# Shaping a Minibinder Against Ribosomal Protein bL25

The target is the large ribosomal subunit protein bL25 from Finegoldia magna.

Target sequence: MTNYKLDMQKRDKVGSNAVRKLRVKELIPGVIYGKDFEPINVTVDEKELRKVHLMAGTSSLIDVKVDGEEHTVIIKDVQKHPFKNHYVHVDFKEIKMGEVANFTIPVVLEGRDEIRLQPSVLMQLLDEVEIECLPKNLPNEAAVSVIDMQYGDTFEVKDLDVFKNPDIKVLNDETEAVCSLSEPKEEVIEEDVEEVSADVPTVSETEEEDAE

Starting binder: SEEEYRRRQRIAERLLREKIYKLRKRGIEPTEDDALAIYDALMEVVEEFQKLGDWYEQDVARIFLN

This is the structural model for those sequences.
Amino acid sequence: MTNYKLDMQKRDKVGSNAVRKLRVKELIPGVIYGKDFEPINVTVDEKELRKVHLMAGTSSLIDVKVDGEEHTVIIKDVQKHPFKNHYVHVDFKEIKMGEVANFTIPVVLEGRDEIRLQPSVLMQLLDEVEIECLPKNLPNEAAVSVIDMQYGDTFEVKDLDVFKNPDIKVLNDETEAVCSLSEPKEEVIEEDVEEVSADVPTVSETEEEDAE
Amino acid sequence: SEEEYRRRQRIAERLLREKIYKLRKRGIEPTEDDALAIYDALMEVVEEFQKLGDWYEQDVARIFLN
Repeated sequence: MTNYKLDMQKRDKVGSNAVRKLRVKELIPGVIYGKDFEPINVTVDEKELRKVHLMAGTSSLIDVKVDGEEHTVIIKDVQKHPFKNHYVHVDFKEIKMGEVANFTIPVVLEGRDEIRLQPSVLMQLLDEVEIECLPKNLPNEAAVSVIDMQYGDTFEVKDLDVFKNPDIKVLNDETEAVCSLSEPKEEVIEEDVEEVSADVPTVSETEEEDAE
Repeated sequence: SEEEYRRRQRIAERLLREKIYKLRKRGIEPTEDDALAIYDALMEVVEEFQKLGDWYEQDVARIFLN
């Protein structure tokens, strides 16, 4: 098994001024933390962090070497600049391979570009799920095929492939909506849609509007 | 605005994940450099759609996931 790799160095200095000097040098401050583990303040090269983060997200194991000591971690959180593609800070969580842990993994809608029913609008309602598993059972994503969805279908967390895996506990509510498919409406419109009243049913009592 | 930029980043990241997933299903393992190049291309397209007005994530997806 090949984990992603990332070299780091411990940093002695903390505080806003020290952190700002690191970013001028394109080094990103971070912390490694974990259960029964003294937090380690680290620095990492921005380009290397970005490459690893784009592949690993928060759902893949990373082997880090901090001044010669090896740790297995995940990226728990990144802080990005609000208007530039720059990293400001990164949090790593140490992972013990023999212990169950919580992970956040992305939801992937398989075949989004190949949906048979057209025209259609697919809306993704849930981007990520929380799971609990041993690290060796950590999947890269939670997936469901959307190719055969019909208008008005809503897929839920229970429809994700990871929900059926006995080695993984999905922490989200099984009925939480993941995605839905709908028909685009022509009458959405900028047009002044007139009510259609050609065959108005006689409905006493009602408020009636010509619906449809 | 700051929220709109972050939304576009999230969409690019989501579509990157789906592209990687699709490549892996074909037996292709992208490199870290491949992921960076794909992400940069996704951001360029998302920014161009933003300039043109209203757009849906599915429009970008149809371009990049084929």

All structures and binding outcomes described here are computed predictions, not laboratory measurements.

## 1. L16F and Y21R

Swap in L16F and Y21R, and predicted binding stays about level with the starting design, which remains the template. Both changes lie in helix 1. Phenylalanine rests on target L54, as leucine does. Arginine gives up the tyrosine's packing against target V108 and A143 but forms salt bridges with E110, E141 and D161, so gains may offset losses.

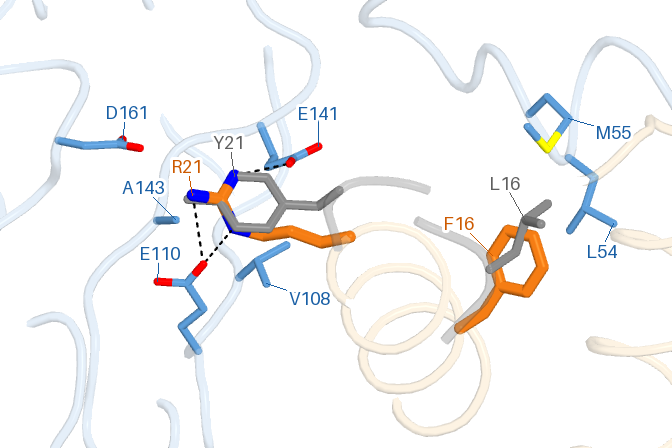
Y21R and L16F near target L54, V108, E110, E141 and D161, with old side chains gray, new ones orange and target residues blue. Here and below, any dashes link polar atoms that lie close in one sampled model; the discussion ignores those that don't recur across predictions.

## 2. R14N and R24N

The binder bearing R14N and R24N is predicted to underperform the template. In helix 1, N14 hydrogen-bonds to target Q124 and D127 but cannot keep the salt bridge to D127, while N24 loses the hydrogen bond to target Y4. Arginine's reach or charge may matter at either position.

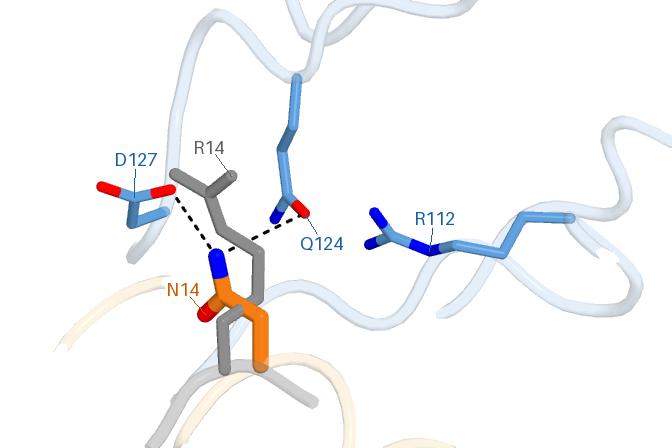
R14N beside target R112, Q124 and D127.

## 3. E29N and A35H

With E29N and A35H, the modelled grip is far looser than before. In the template, loop residue E29 only grazes the target, while A35 in helix 2 sits against target M55. Histidine may be too bulky there, but the variant cannot be placed reliably enough to tell.

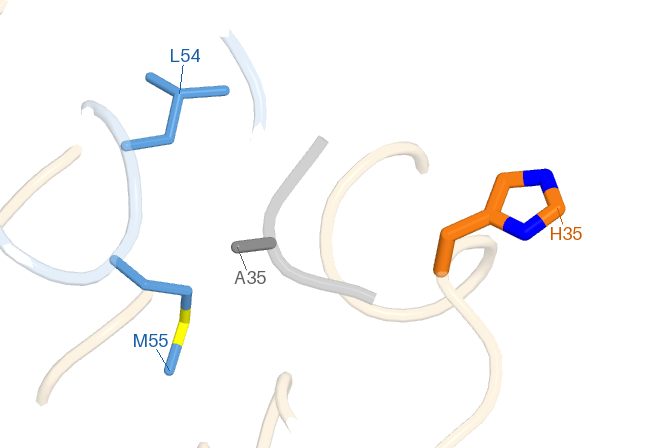
A35H near target L54 and M55, with the variant overlaid on the template's pose.

## 4. E13D

Predicted affinity improves after E13D, and this variant becomes the template. Shortening this helix 1 side chain removes a salt bridge to target K80. Elsewhere, binder R14 gains a hydrogen bond to the backbone of target Q124 and escapes the like charge of target R112, while binder E18 bonds to the target backbone at G111 and R112. These adjustments may outweigh the lost bridge.

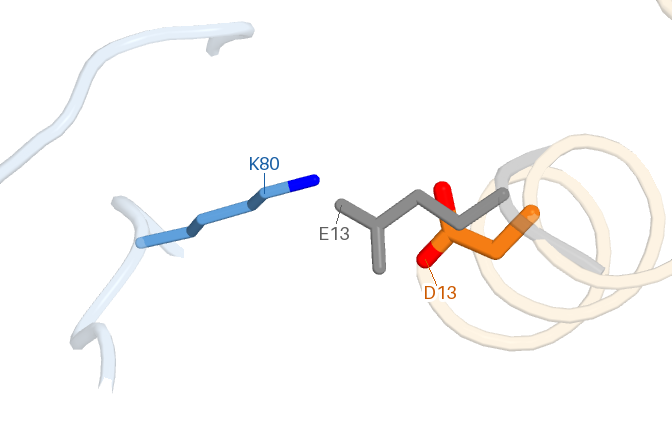
E13D beside target K80.

## 5. E2P

The binder with E2P is a comparable hit in prediction, so the template stands. Near the start of helix 1, where proline is usually tolerated, either residue lies against target P82 and F83. Binder E18 loses its bond to target G111 at no evident cost.

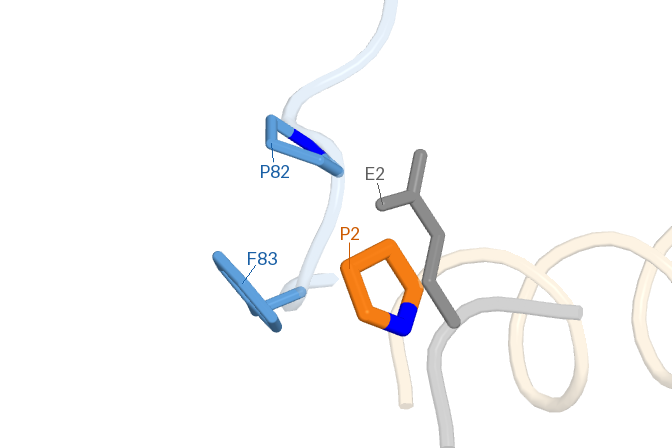
E2P beside target P82 and F83.

## 6. E18K and L36S

E18K with L36S sends computed affinity sharply down, leaving no dependable bound arrangement. Lysine puts a positive charge where E18 pairs with target R112. Serine removes the helix 2 leucine that packs against target R50, K51 and L54. Repulsion, lost packing or both could be responsible.

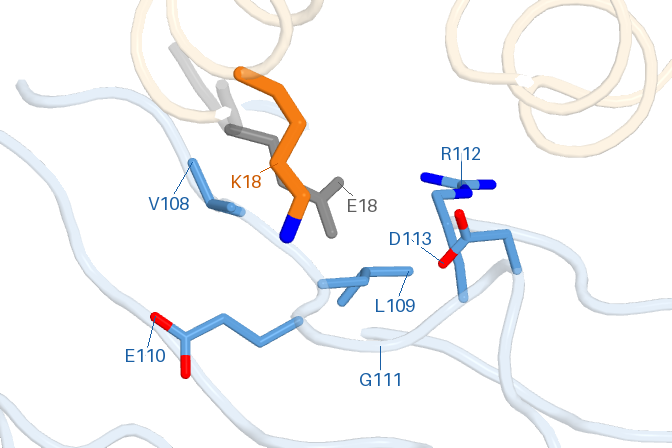
E18K near the target stretch from V108 to D113.

## 7. E2P and L52K

Swap in E2P with L52K, and the result is a stronger predicted binder and the new template. P2 touches target F83 but no longer P82, and binder E18 shifts its backbone bonding from target G111 and R112 to L109. Since E2P alone is neutral, L52K or the combination probably supplies the gain. Position 52, in helix 2, makes no lasting target contact before or after, so the mechanism is unclear.

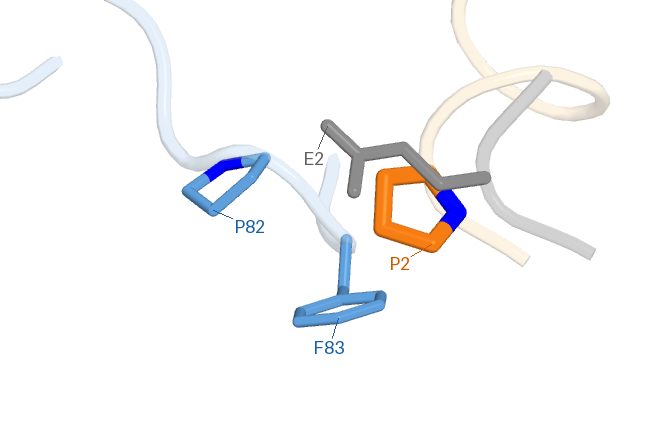
E2P with target P82 and F83.

## 8. R62K

The binder bearing R62K is expected to underperform the template. R62 in helix 3 hydrogen-bonds to target Q118, which the shorter lysine hardly reaches. Binder E18 also loses its bond to target L109. Positive charge alone seems insufficient here.

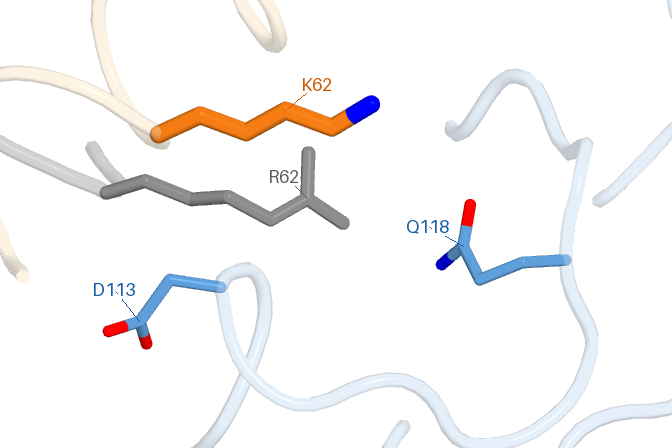
R62K near target D113 and Q118.

## 9. P2I and Y21H

With P2I and Y21H, the predicted grip is looser than before. Isoleucine keeps the contact with target F83. Histidine hydrogen-bonds to target E110 and E141 but no longer covers A143. The smaller ring is a plausible cause, though the two changes are not separated.

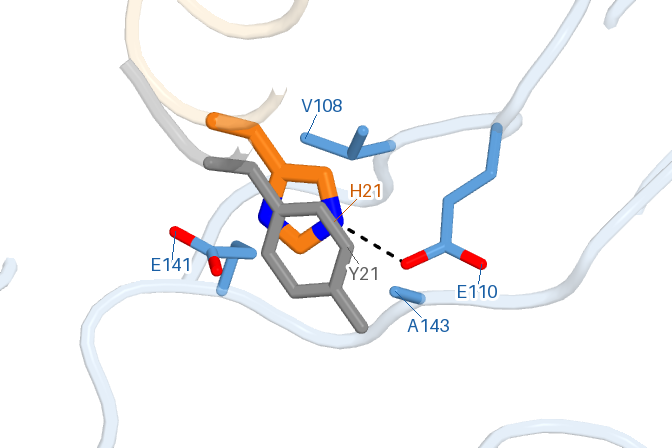
Y21H among target V108, E110, E141 and A143.

## 10. Y5W

Modelled affinity is greatly reduced after Y5W. In helix 1, Y5 lies along the target's P82–K84 loop and hydrogen-bonds to the backbone of target N85. Tryptophan extends the packing but loses that bond, suggesting that tyrosine's hydroxyl or fit matters more than aromatic area.

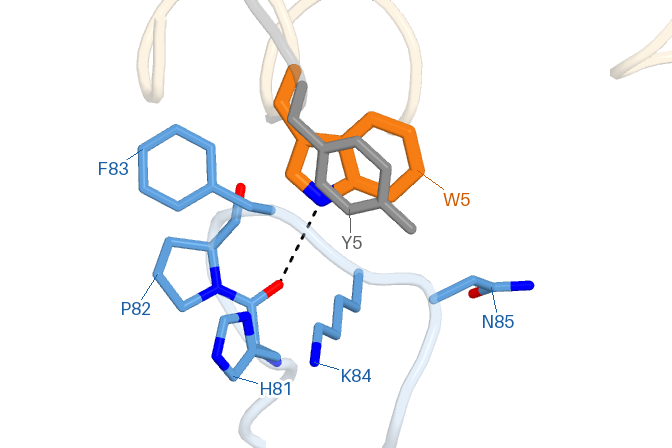
Y5W beside target residues H81 to N85.

## 11. A35S and Q58E

The binder with A35S and Q58E is a far weaker predicted hit than the template. Serine still meets target M55, but brings a polar group to a nonpolar contact. In helix 3, Q58 hydrogen-bonds to the target backbone at S120 and L122. Glutamate, lacking the amide donor, keeps only the L122 bond. Either change could be costly.

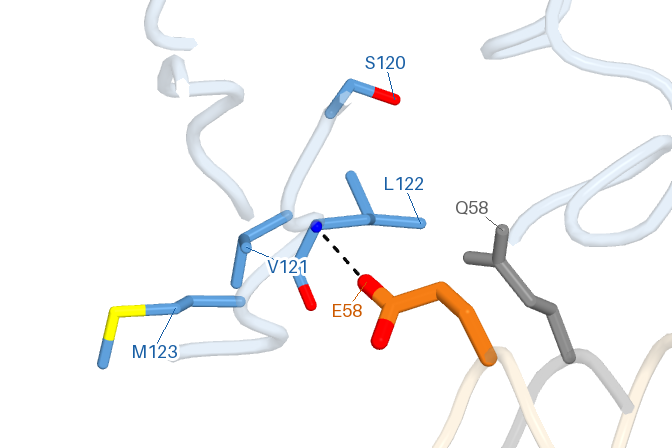
Q58E beside target S120, V121, L122 and M123.

## 12. R17K and L36M

R17K with L36M brings computed affinity down. Lysine still touches target P106 but loses arginine's hydrogen bonds to the backbone of target L54 and M55. Methionine keeps target K51 and L54 while exchanging R50 for K47. The missing bonds offer one explanation, though neither change is tested alone.

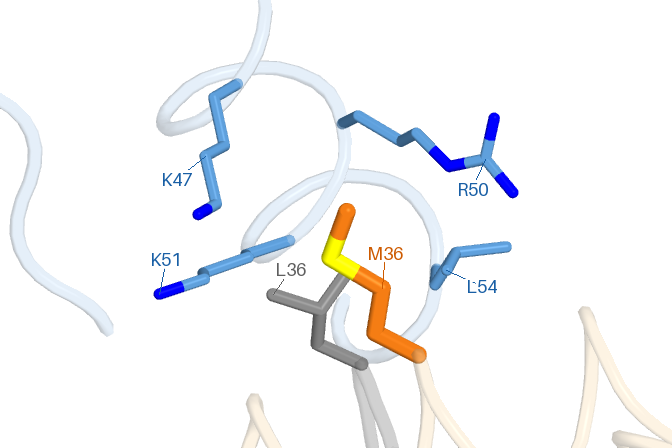
L36M among target K47, R50, K51 and L54.

## 13. E18A and Y56E

Swap in E18A and Y56E, and the binder is predicted to be stronger, so both enter the template. Alanine surrenders the salt bridge to target R112, which now packs against binder L15 and hydrogen-bonds with binder Q58. Loop position 56 touches target V121 before and after. The small residue at 18 may free R112 for these other partners.

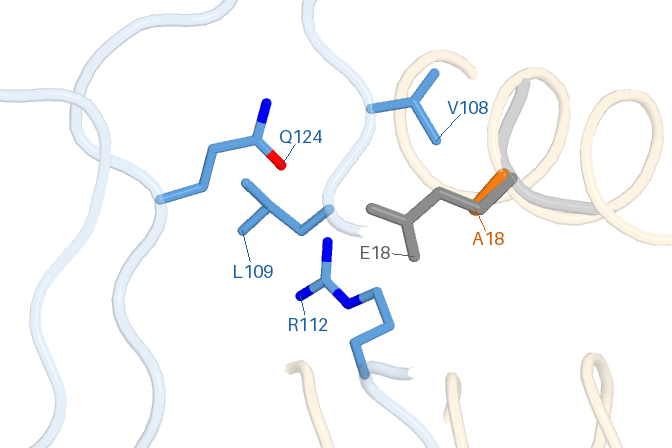
E18A near target V108, L109, R112 and Q124.

## 14. A18E

The binder bearing A18E falls far short of the template in predicted binding. Glutamate regains its salt bridge to target R112 and its bond to L109, but binder E56 and Q58 lose their packing on target V121 and L122. This single reversal shows that alanine is favored with E56 present, perhaps because glutamate unsettles the neighboring contacts.

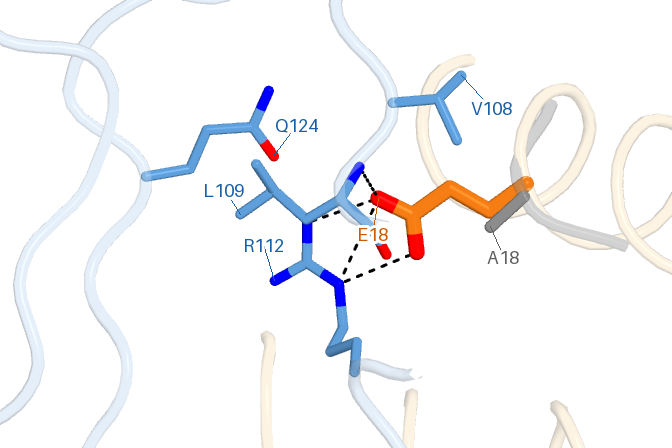
A18E near target V108, L109, R112 and Q124.

## 15. Y21V and D33Y

With Y21V and D33Y, the modelled grip is much looser. Valine loses the hydrogen bond to target E110 and the contact with A143. In helix 2, Y33 forfeits the salt bridge to target K51. Binder R10 and R24 also disengage from target D127 and Y4, so no single loss can be blamed.

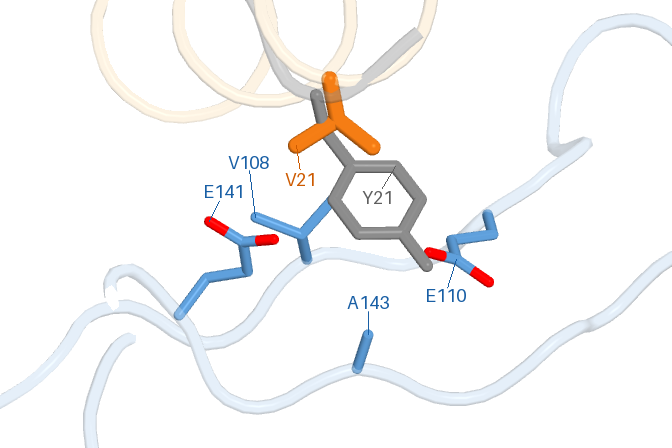
Y21V among target V108, E110, E141 and A143.

## 16. Y21R and N66Q

Predicted affinity drops steeply after Y21R and N66Q. Arginine again bridges to target E110, E141 and D161, while the binder's terminal residue only brushes target D113 in either form. The contacts do not explain the contrast with step 1, where both the template and the accompanying change differ.

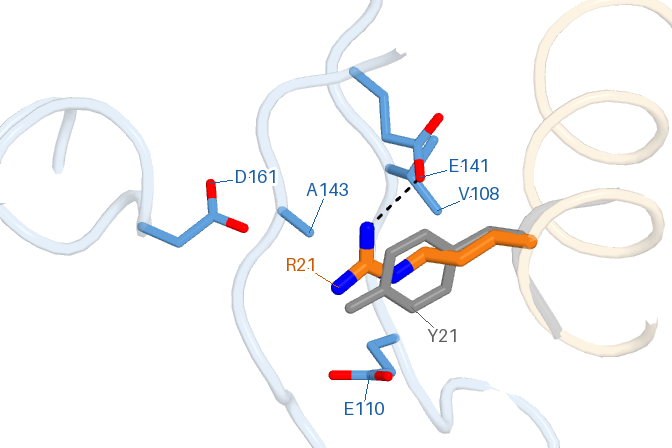
Y21R among target V108, E110, E141, A143 and D161.

## What the target wants

The best design is the template from step 13. It carries E2P, E13D, E18A, L52K and Y56E, and is predicted to bind far better than the start, with a confidently modelled interface.

Final binder: SPEEYRRRQRIADRLLRAKIYKLRKRGIEPTEDDALAIYDALMEVVEEFQKKGDWEEQDVARIFLN

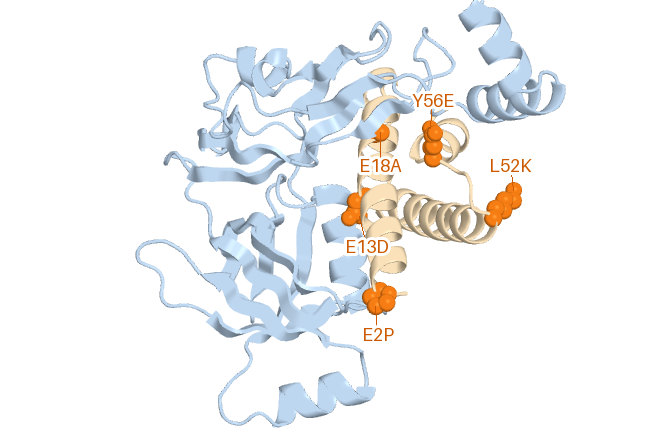
The final complex, with the target pale blue, the binder pale orange and side chains that differ from the start as orange spheres.

In helix 1, the predictions favor side chains that both pack and hydrogen-bond. These are tyrosine at 5 for the target's P82–N85 loop and, less cleanly isolated, tyrosine at 21 for target V108, E110, E141 and A143. Arginines at 14, 17 and 24 reach target D127, the L54–M55 backbone and Y4, respectively. Shorter residues are preferred at 13 (aspartate) and 18 (alanine), although each costs a salt bridge.

In helix 2, the favored design sets nonpolar A35, L36 and Y39 against the target's L54–M55 patch and pairs D33 with target K51. In helix 3, it uses glutamine at 58 to engage target R112 and L122, and retains arginine rather than lysine at 62.

The predictions most directly discourage tryptophan at binder position 5 and glutamate at 18 alongside E56. Paired changes also caution against smaller residues at 21, lysine at 18, bulk or polarity at 35, serine at 36 and glutamate at 58. On this surface, an added salt bridge is no guarantee of tighter predicted binding.